Side-chain swaps in a minibinder for a CENP-V/GFA domain protein

The target is a CENP-V/GFA domain-containing protein from Burkholderiales.

Target sequence: MPRSHKFRKSSKLQMNQRASSYKGACLCGQVEFELAGEPLTFYVCHCTVCQRRTGGAALPVMLVPRTHLHILSGEAPLVEFQVNEKHRRRSRICPRCETRLWAEPLDKPNISILRPGNLYDQRSFEPVAHVYTRSKQSWFLIPDSVAQFETYPADPKMLITLWQQGRRSGAGD

Starting binder: QPFTPVERAYLRAAEELRRQADELRRQGLGNRERAVAQLEYRITLILFDLDNRRNPGAARSPYSVLQ

Backbone model:
């Protein structure tokens, strides 16, 4: 359904499916935030660390530029955890409802790791890959059309390339 | 660990985009904000690729994904 002009049917429909920003919130709504533009990539991690830290089957991982996440209202303090003797994790967490919004890794200061379920438009994004499938729960089904890696792609840039190809060829793929 | 010539080229490309973003910020807000965000996206891609070239094993660690 065209929205701008009666007769315009062109590549603009592809660009209109990519918003200039995306908004989200914590569960209780006191934190509202913005992602200023597209993610770098979106994949699902099935490693046992992701399983244990979430209590779930897998973690949807959206890599975004650190500079593109802006808190629009509310308070989301940066909370630090020691996850093992060598690794610390810093995350923005709503102190009222405990929603974990995104991580800010110390060793990768240009990237944040967004939990895409916090975006209002989360359904407009589809993961381009599943990683660490060697520890995937047997009851978790992955569509045959989505790339899978037993641990991780040999070249991590492949996750970026797959994302760009998916966004270029069709919305929501 | 010293940077190779290829890695230094990555750094120079990122620094040039940073200068462009800083100049746009000095010119003000409004429609410049979108252009700055696009430059920052490109800088992030360059630095992501640089980090992976310098630390190929670290990018594969499940702990590095969660940091």
């Amino acid at each position: 359904m065209p929205r701008s002009h009666k007769f315009r049917k062109s590549s603009k429909l592809q660009m209109n499916q990519r918003a200039s920003s995306y908004k989200g919130a914590c569960l209780c709504g006191q934190v509202e935030f913005e992602l200023a533009g597209e993610p770098l990539t979106f994949y699902v991690c099935h490693c046992t660390v992701c399983q244990r830290r979430t209590g779930g089957a897998a973690l949807p991982v959206m890599l975004v530029p650190r500079t593109h996440l802006h808190i629009l209202s509310g308070e989301a303090p940066l909370v630090e955890f020691q996850v093992n003797e060598k690794h610390r994790r810093r995350s923005r967490i709503c102190p009222r409802c405990e929603t974990r919004l995104w991580a800010e890794p110390l060793d990768k200061p240009n990237i944040s790791i967004l939990r895409p379920g916090n975006l209002y438009d989360q359904r407009s994004f589809e993961p381009v890959a599943h990683v660490y499938t060697r520890s995937k729960q047997s009851w978790f089904l992955i569509p045959d059309s989505v790339a899978q890696f037993e641990t991780y792609p040999a070249d991590p840039k492949m996750l970026i390339t797959l994302w760009q190809q998916g966004r270029r060829s069709g919305a929501g793929d | 660990q010293p940077f190779t010539p290829v890695e230094r080229a990555y750094l120079r490309a990122a620094e040039e985009l940073r200068r462009q973003a800083d100049e746009l910020r000095r010119q003000g807000l409004g429609n410049r904000e979108r252009a700055v965000a696009q430059l920052e996206y490109r800088i992030t891609l360059i630095l992501f690729d640089l980090d992976n070239r310098r630390n190929p094993g670290a990018a594969r660690s499940p702990y590095s994904v969660l940091q």

All structures and binding effects described here are computed, not measured.

1. The first mutant carries Glu40His and Val65Gln. The binder's Glu40, in its second helix, hydrogen-bonds to target Thr67, while its Val65, in the tail loop, only grazes the target. Set against the starting sequence, the mutant shows inferior predicted binding, so the start remains the parent sequence. His40 touches Thr67 without the hydrogen bond, Gln65 finds no steady partner, and the binder shifts, losing contacts with target His68.

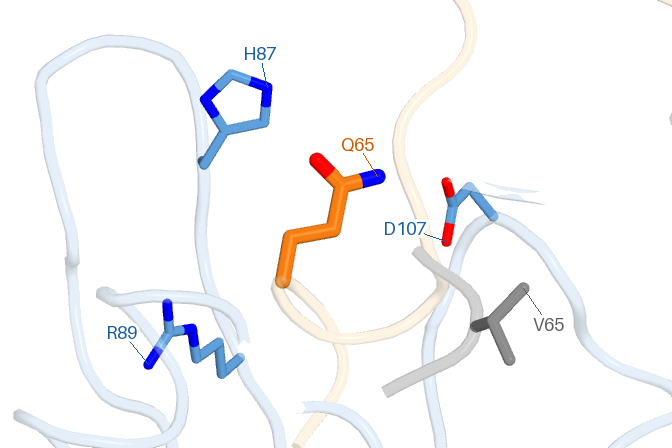
Val65Gln near target His87, Arg89 and Asp107, with the old binder overlaid on the new pose; in close-ups, old side chains are gray, new ones orange and target residues blue. In every panel, a dashed line is a polar contact in that particular model; the discussion ignores those that don't recur across predictions.

2. Tyr41Arg and Leu47Gln alter the second helix, where Tyr41 lies against target Glu38, Pro39, Leu40, Pro65 and His68, and Leu47 meets target Asn110. On this prediction, the swaps would make binding much weaker. Both new residues form hydrogen bonds, but Arg41 loses Pro65 and His68, and the binder's Thr44 and Phe48 lose hydrophobic contacts. Polar bonds seem a poor substitute for that packing.

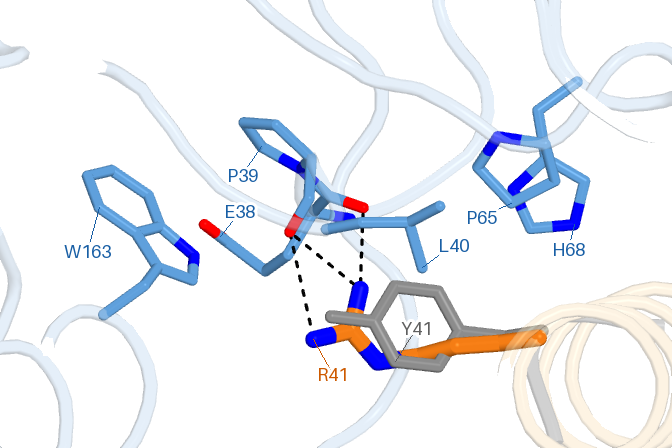
Tyr41Arg with target Glu38, Pro39, Leu40, Pro65 and His68.

3. Asn52Tyr replaces a helix residue touching target Pro156, and Tyr63Ile a tail residue touching target Val49, Val83, Asn84 and His87. If tested, this mutant should come out about level with the parent sequence, which is retained. Tyr52 adds a hydrogen bond to the backbone of target Ala154, and Ile63 keeps most of the ring's partners, suggesting that a smaller hydrophobic group can serve there.

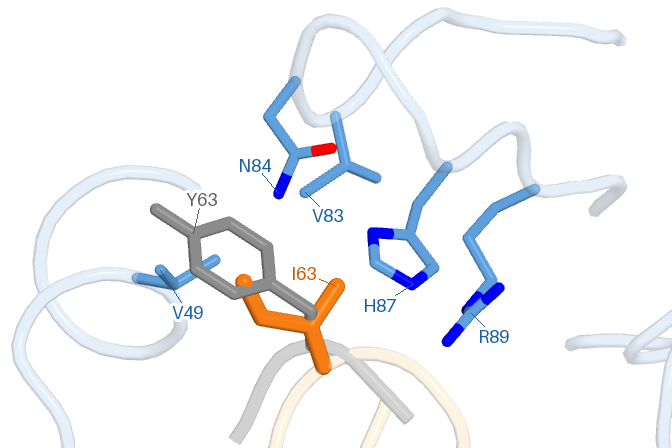
Tyr63Ile with target Val49, Val83, Asn84, His87 and Arg89.

4. This mutant combines Arg34Tyr, Glu40Lys, Arg60Glu and Leu66Phe. In the parent, Arg34 skims target Ser20, Glu40 bonds to Thr67, Arg60 bonds to Tyr132 and Ala154, and Leu66 rests against Val49 and Cys50. Against the parent sequence, the mutant is predicted to lose on binding. The new rings both find packing partners, but Lys40 and Glu60 give up their predecessors' hydrogen bonds, which may outweigh that gain.

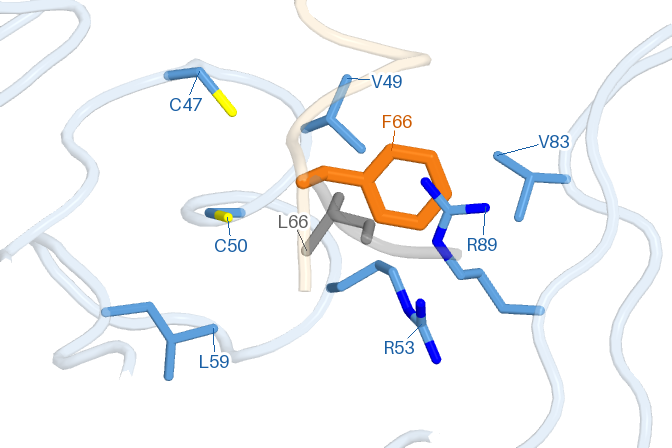
Leu66Phe with target Val49, Cys50, Arg53, Val83 and Arg89.

5. Gly57Asn and Ala59Gly fall in the tail, where Gly57 has no steady partner and Ala59 brushes target Tyr152 and Pro156. Predicted binding is practically indistinguishable from that of the parent sequence, which stays. Neither replacement engages the target firmly, so little appears to be gained or lost.

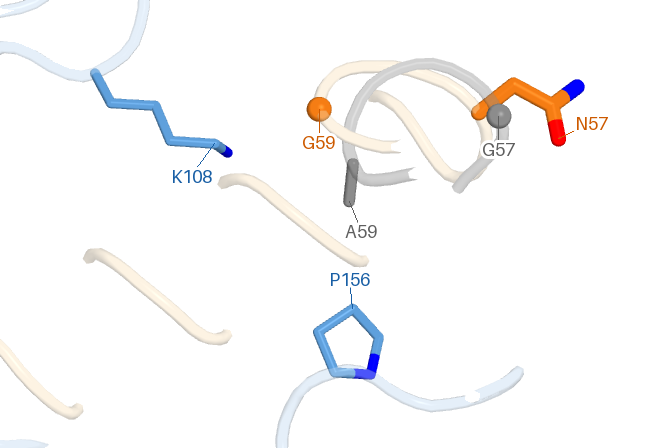
Ala59Gly and Gly57Asn near target Lys108 and Pro156.

6. Asp49Glu lengthens a helix residue salt-bridged to target Lys157, and Tyr63Gly removes the ring beside target Val49 and Val83. On this prediction, binding would be about the same, and the parent is kept. Glu49 touches Lys157 without the bridge, and Gly63 makes only slight contact. The binder's Leu66 and Gln67 pick up new partners, so the tail may compensate by rearranging.

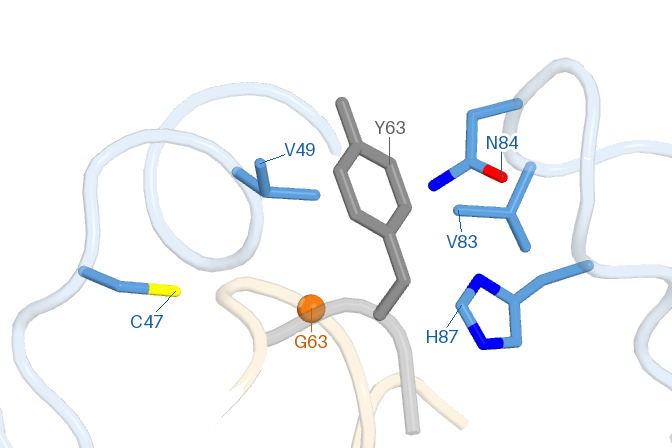
Tyr63Gly with target Cys47, Val49, Val83, Asn84 and His87.

7. Tyr63Gly again removes that ring, now with Arg60Gln, which replaces the residue bonded to target Tyr132 and Ala154. In a test, the mutant should finish roughly level with the parent sequence, so neither swap is adopted. Gln60 keeps the backbone bond to Tyr132 and touches target Tyr152. New hydrogen bonds from the tail's backbone to target Arg89 and Tyr43 may offset the missing ring.

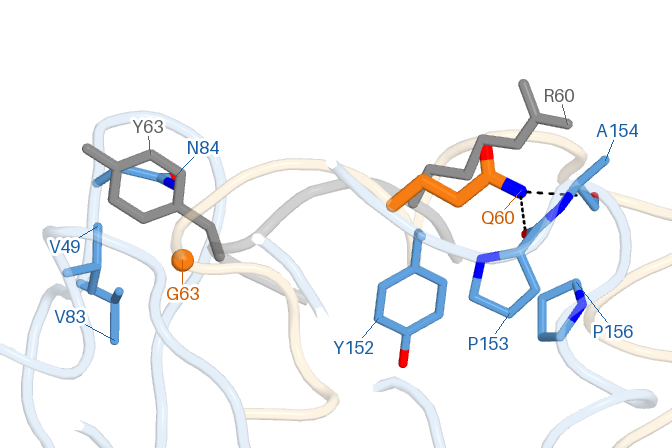
Tyr63Gly and Arg60Gln with target Val49, Val83, Asn84, Tyr152 and Ala154.

8. Phe3Tyr lies near the binder's N-terminus and Glu33Tyr in the loop between its helices; neither old residue has a steady target contact. Against the parent sequence, the mutant wins on predicted binding and becomes the new parent. Tyr3 remains unengaged, but Tyr33 lies against target Asn16 and Arg18. The binder's Arg32 also gains a backbone bond to target Ala19 and a salt bridge to target Glu34. This added foothold plausibly explains the gain, although neither swap is tried alone.

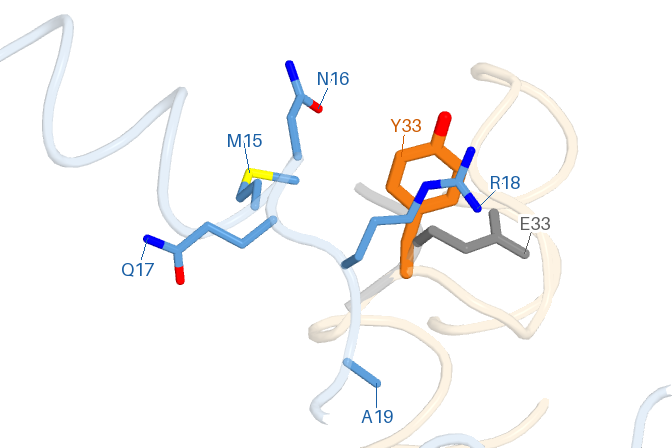
Glu33Tyr with target Met15, Asn16, Gln17, Arg18 and Ala19.

9. Thr44Arg replaces a helix residue nestled among target Leu40, Pro65 and Asn110, and Gln67Arg the final residue, which touches target Cys50. Predicted binding is far inferior to that of the parent sequence. No reliable bound arrangement emerges, so the new contacts are unknown. A long, charged arginine may not fit the space that threonine fills, but either swap could be responsible.

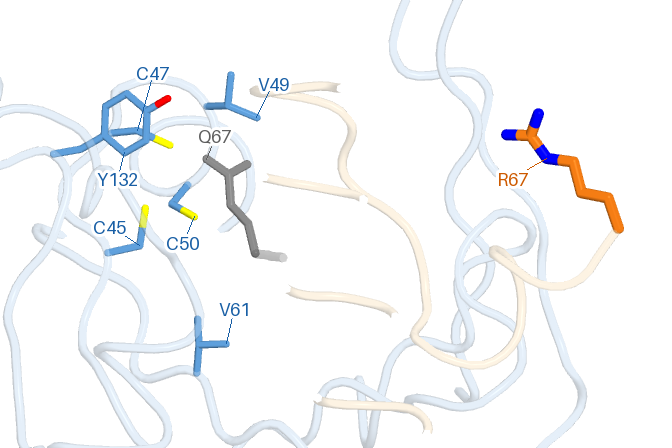
Gln67Arg near target Cys45, Cys47, Val49 and Cys50, with the mutant overlaid on the parent's pose.

10. Pro62Glu and Tyr63Asp change neighboring tail residues: the proline touches target Cys47, Val49 and Tyr132, and the tyrosine Val49, Val83, Asn84 and His87. On this prediction, the pair would make binding much weaker. The acids hydrogen-bond to target Thr48 and Asn84, but both leave Val49, the binder shifts, and its Arg32 loses its grip. Since position 63 tolerates glycine earlier, added charge or the loss of proline's rigidity is a likelier cause than the missing ring.

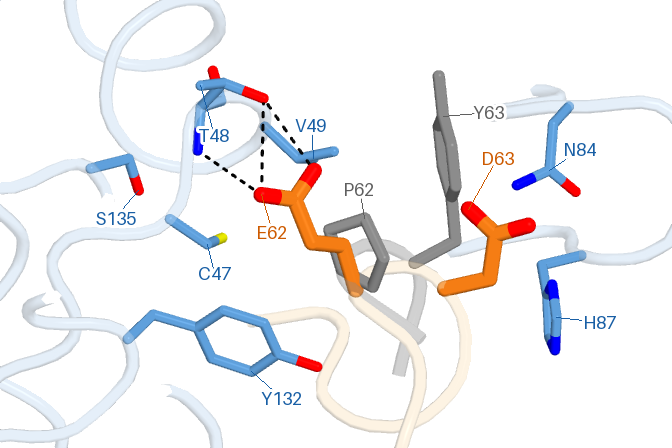
Pro62Glu and Tyr63Asp with target Cys47, Thr48, Val49, Asn84 and Tyr132.

11. Glu40Tyr and Asn52Gln replace helix residues touching target Thr67 and Pro156, respectively. If tested, the mutant should fall behind the parent sequence. Both replacements keep those partners, so local contacts do not explain the result. The binder's Arg32 again loses its bonds to target Ala19 and Glu34, which may contribute.

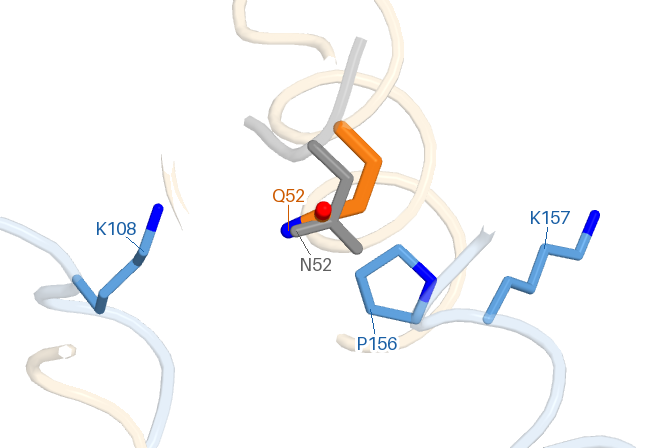
Asn52Gln with target Lys108, Pro156 and Lys157.

12. Glu15Ala, Leu47Tyr, Arg60Gln and Leu66Tyr come together. Glu15, in the first helix, has no steady partner; Leu47 touches target Asn110, Arg60 bonds to Tyr132, and Leu66 now contacts Tyr43, Leu63 and Lys108. Against the parent sequence, the mutant is predicted to win on binding, and all four swaps are carried forward. Ala15 stays unengaged and Tyr47 keeps Asn110. Gln60 adds packing with target Tyr152 and bonds to the backbone of Pro153 and Ala154, while Tyr66 also reaches Ile111. A better-seated tail may be the reason, though no single swap can be credited.

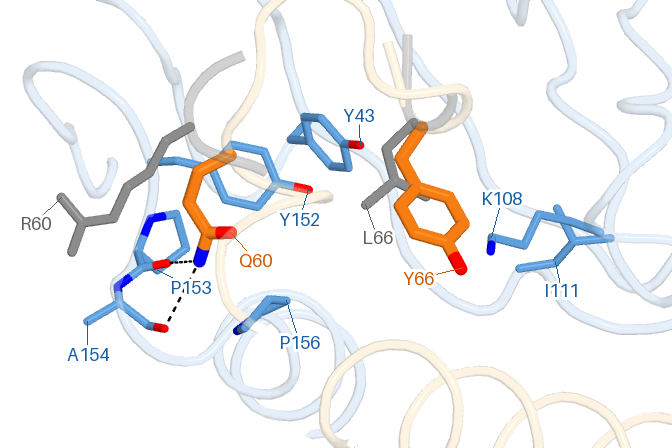
Leu66Tyr and Arg60Gln with target Tyr43, Lys108, Ile111, Tyr152, Pro153 and Ala154.

13. This mutant carries Leu24Phe, Tyr33Met, Tyr47Lys and Pro62Ala. Leu24, in the first helix, touches target Met15; Tyr33 meets Asn16 and Arg18, Tyr47 meets Asn110, and Pro62 meets Cys47, Val49 and Tyr132. Modelled binding is far inferior to that of the parent sequence. Lys47 still reaches Asn110, but the other replacements lose their partners and the binder shifts. Both the loop between the helices and the tail appear to lose their anchoring.

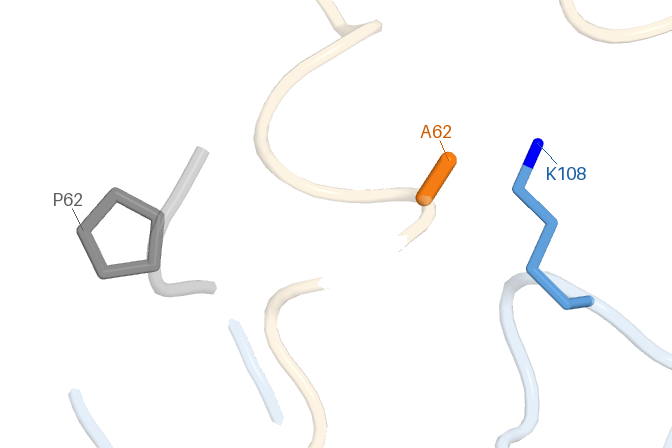
Pro62Ala near target Lys108, with the old binder overlaid on the new pose.

14. Asp49Glu returns alongside Ser61Arg. Asp49 is salt-bridged to target Lys157, and Ser61, in the tail, only grazes target Tyr132. On this prediction, the swaps would make binding stronger, and the mutant becomes the parent sequence. Glu49 preserves the bridge, Arg61 bonds to Tyr132 through its backbone, and the binder's Ala58 and Ala59 settle against target Thr151, Ala154 and Pro156. The gain may come from repositioning the tail, since arginine's side chain has no evident partner.

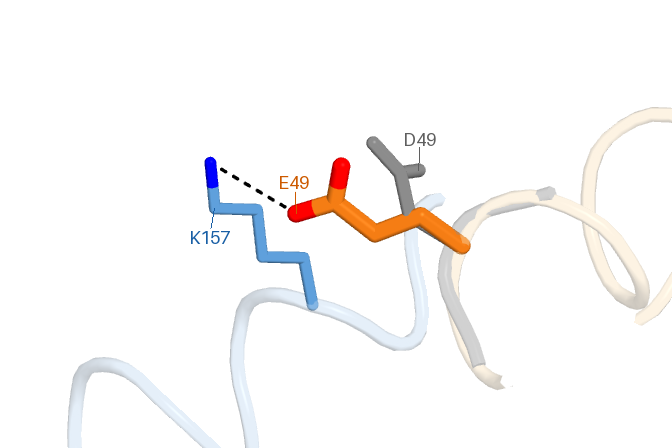
Asp49Glu with target Lys157.

15. Tyr33Asp, Asn52Asp, Pro62Glu and Tyr63Gly are combined. Tyr33 touches target Asn16 and Arg18, Asn52 touches Pro156, Pro62 now makes a backbone bond to Arg134, and Tyr63 contacts Cys47, Val49 and Tyr132. If tested, the mutant should trail the parent sequence. Glu62 gains a salt bridge to Arg134, but Asp33 and Gly63 make only glancing contacts, and Asp52 sits near the like charge of target Asp155. Lost packing and repulsion probably outweigh the bridge.

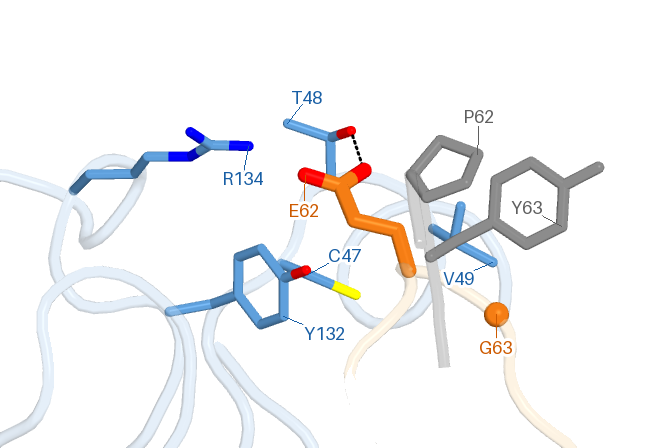
Tyr63Gly and Pro62Glu with target Cys47, Thr48, Val49, Tyr132 and Arg134, the old binder overlaid on the new pose.

16. This mutant carries Leu45Ile, Glu49Tyr, Val65Gln and Tyr66Ile. In the helix, Leu45 touches target Leu40 and Ile160, and Glu49 pairs with Lys157. In the tail, Val65 contacts target Arg89 and Lys108, and Tyr66 contacts Leu63, Lys108, Ile113 and Tyr152. Against the parent sequence, the mutant is expected to lose heavily on binding. Ile45 keeps its partners, but Tyr49 cannot form the salt bridge, Gln65 moves to target Cys47 and Val49, and Ile66 retains only Ile113 of the ring's partners. The binder shifts, and the lost bridge and displaced tail may both contribute.

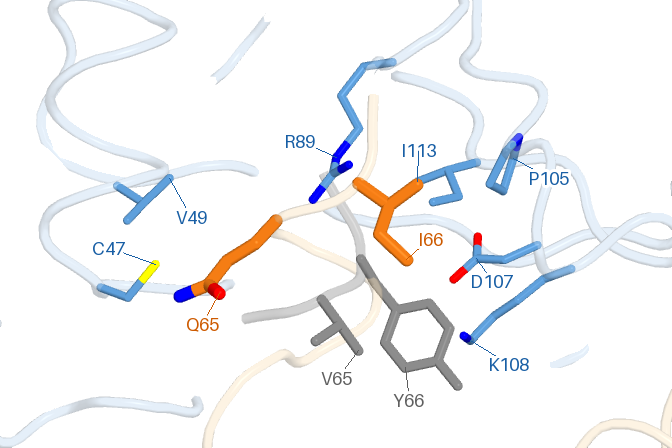
Tyr66Ile and Val65Gln with target Cys47, Val49, Arg89, Pro105, Lys108 and Ile113.

The best design is mutant 14, which is predicted to bind far better than the start, with a confidently modelled interface. It carries Phe3Tyr, Glu15Ala, Glu33Tyr, Leu47Tyr, Asp49Glu, Arg60Gln, Ser61Arg and Leu66Tyr.

Final binder: QPYTPVERAYLRAAAELRRQADELRRQGLGNRYRAVAQLEYRITLIYFELDNRRNPGAAQRPYSVYQ

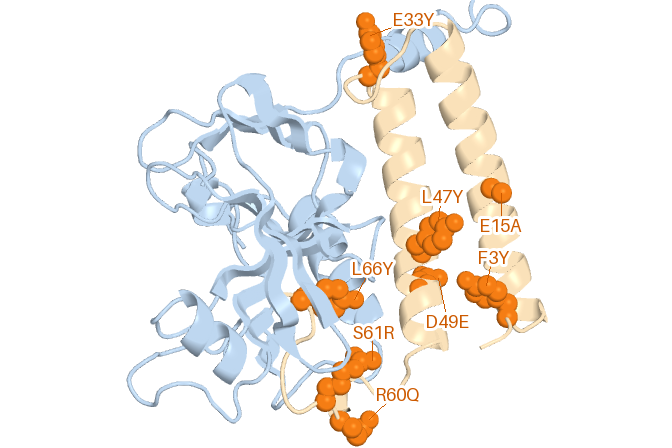
The final complex, with the target pale blue, the binder pale orange and side chains that differ from the start as orange spheres.

Because the swaps come in groups, preferences at single positions are inferences. The predictions favor a second helix that presents uncharged side chains to the target's Leu40, Pro65, Ile111, Pro156 and Ile160: a ring at binder position 41, compact Thr44, and hydrophobic Leu45 and Phe48. Beside these, they favor acids at 49 and 51 for target Lys157 and Lys108, glutamate at 40 against Thr67, and tyrosine at 47 against Asn110.

Between the helices, they favor the binder's Tyr33 against target Asn16 and Arg18, with Arg32 paired to Glu34. In the tail, they favor Gln60, Arg61, Pro62 and Val65, with backbone bonds to target Tyr132, Arg134 and Arg89, and a tyrosine at 66 reaching Leu63, Ile113 and Tyr152. Position 63 appears more forgiving.

The changes to avoid, each seen only in mutants with weaker predicted binding, are arginine at binder position 41 or 44, an acid at 52 near target Asp155, glutamine at 65, and any of the tried replacements for Tyr33, Glu40 or Pro62.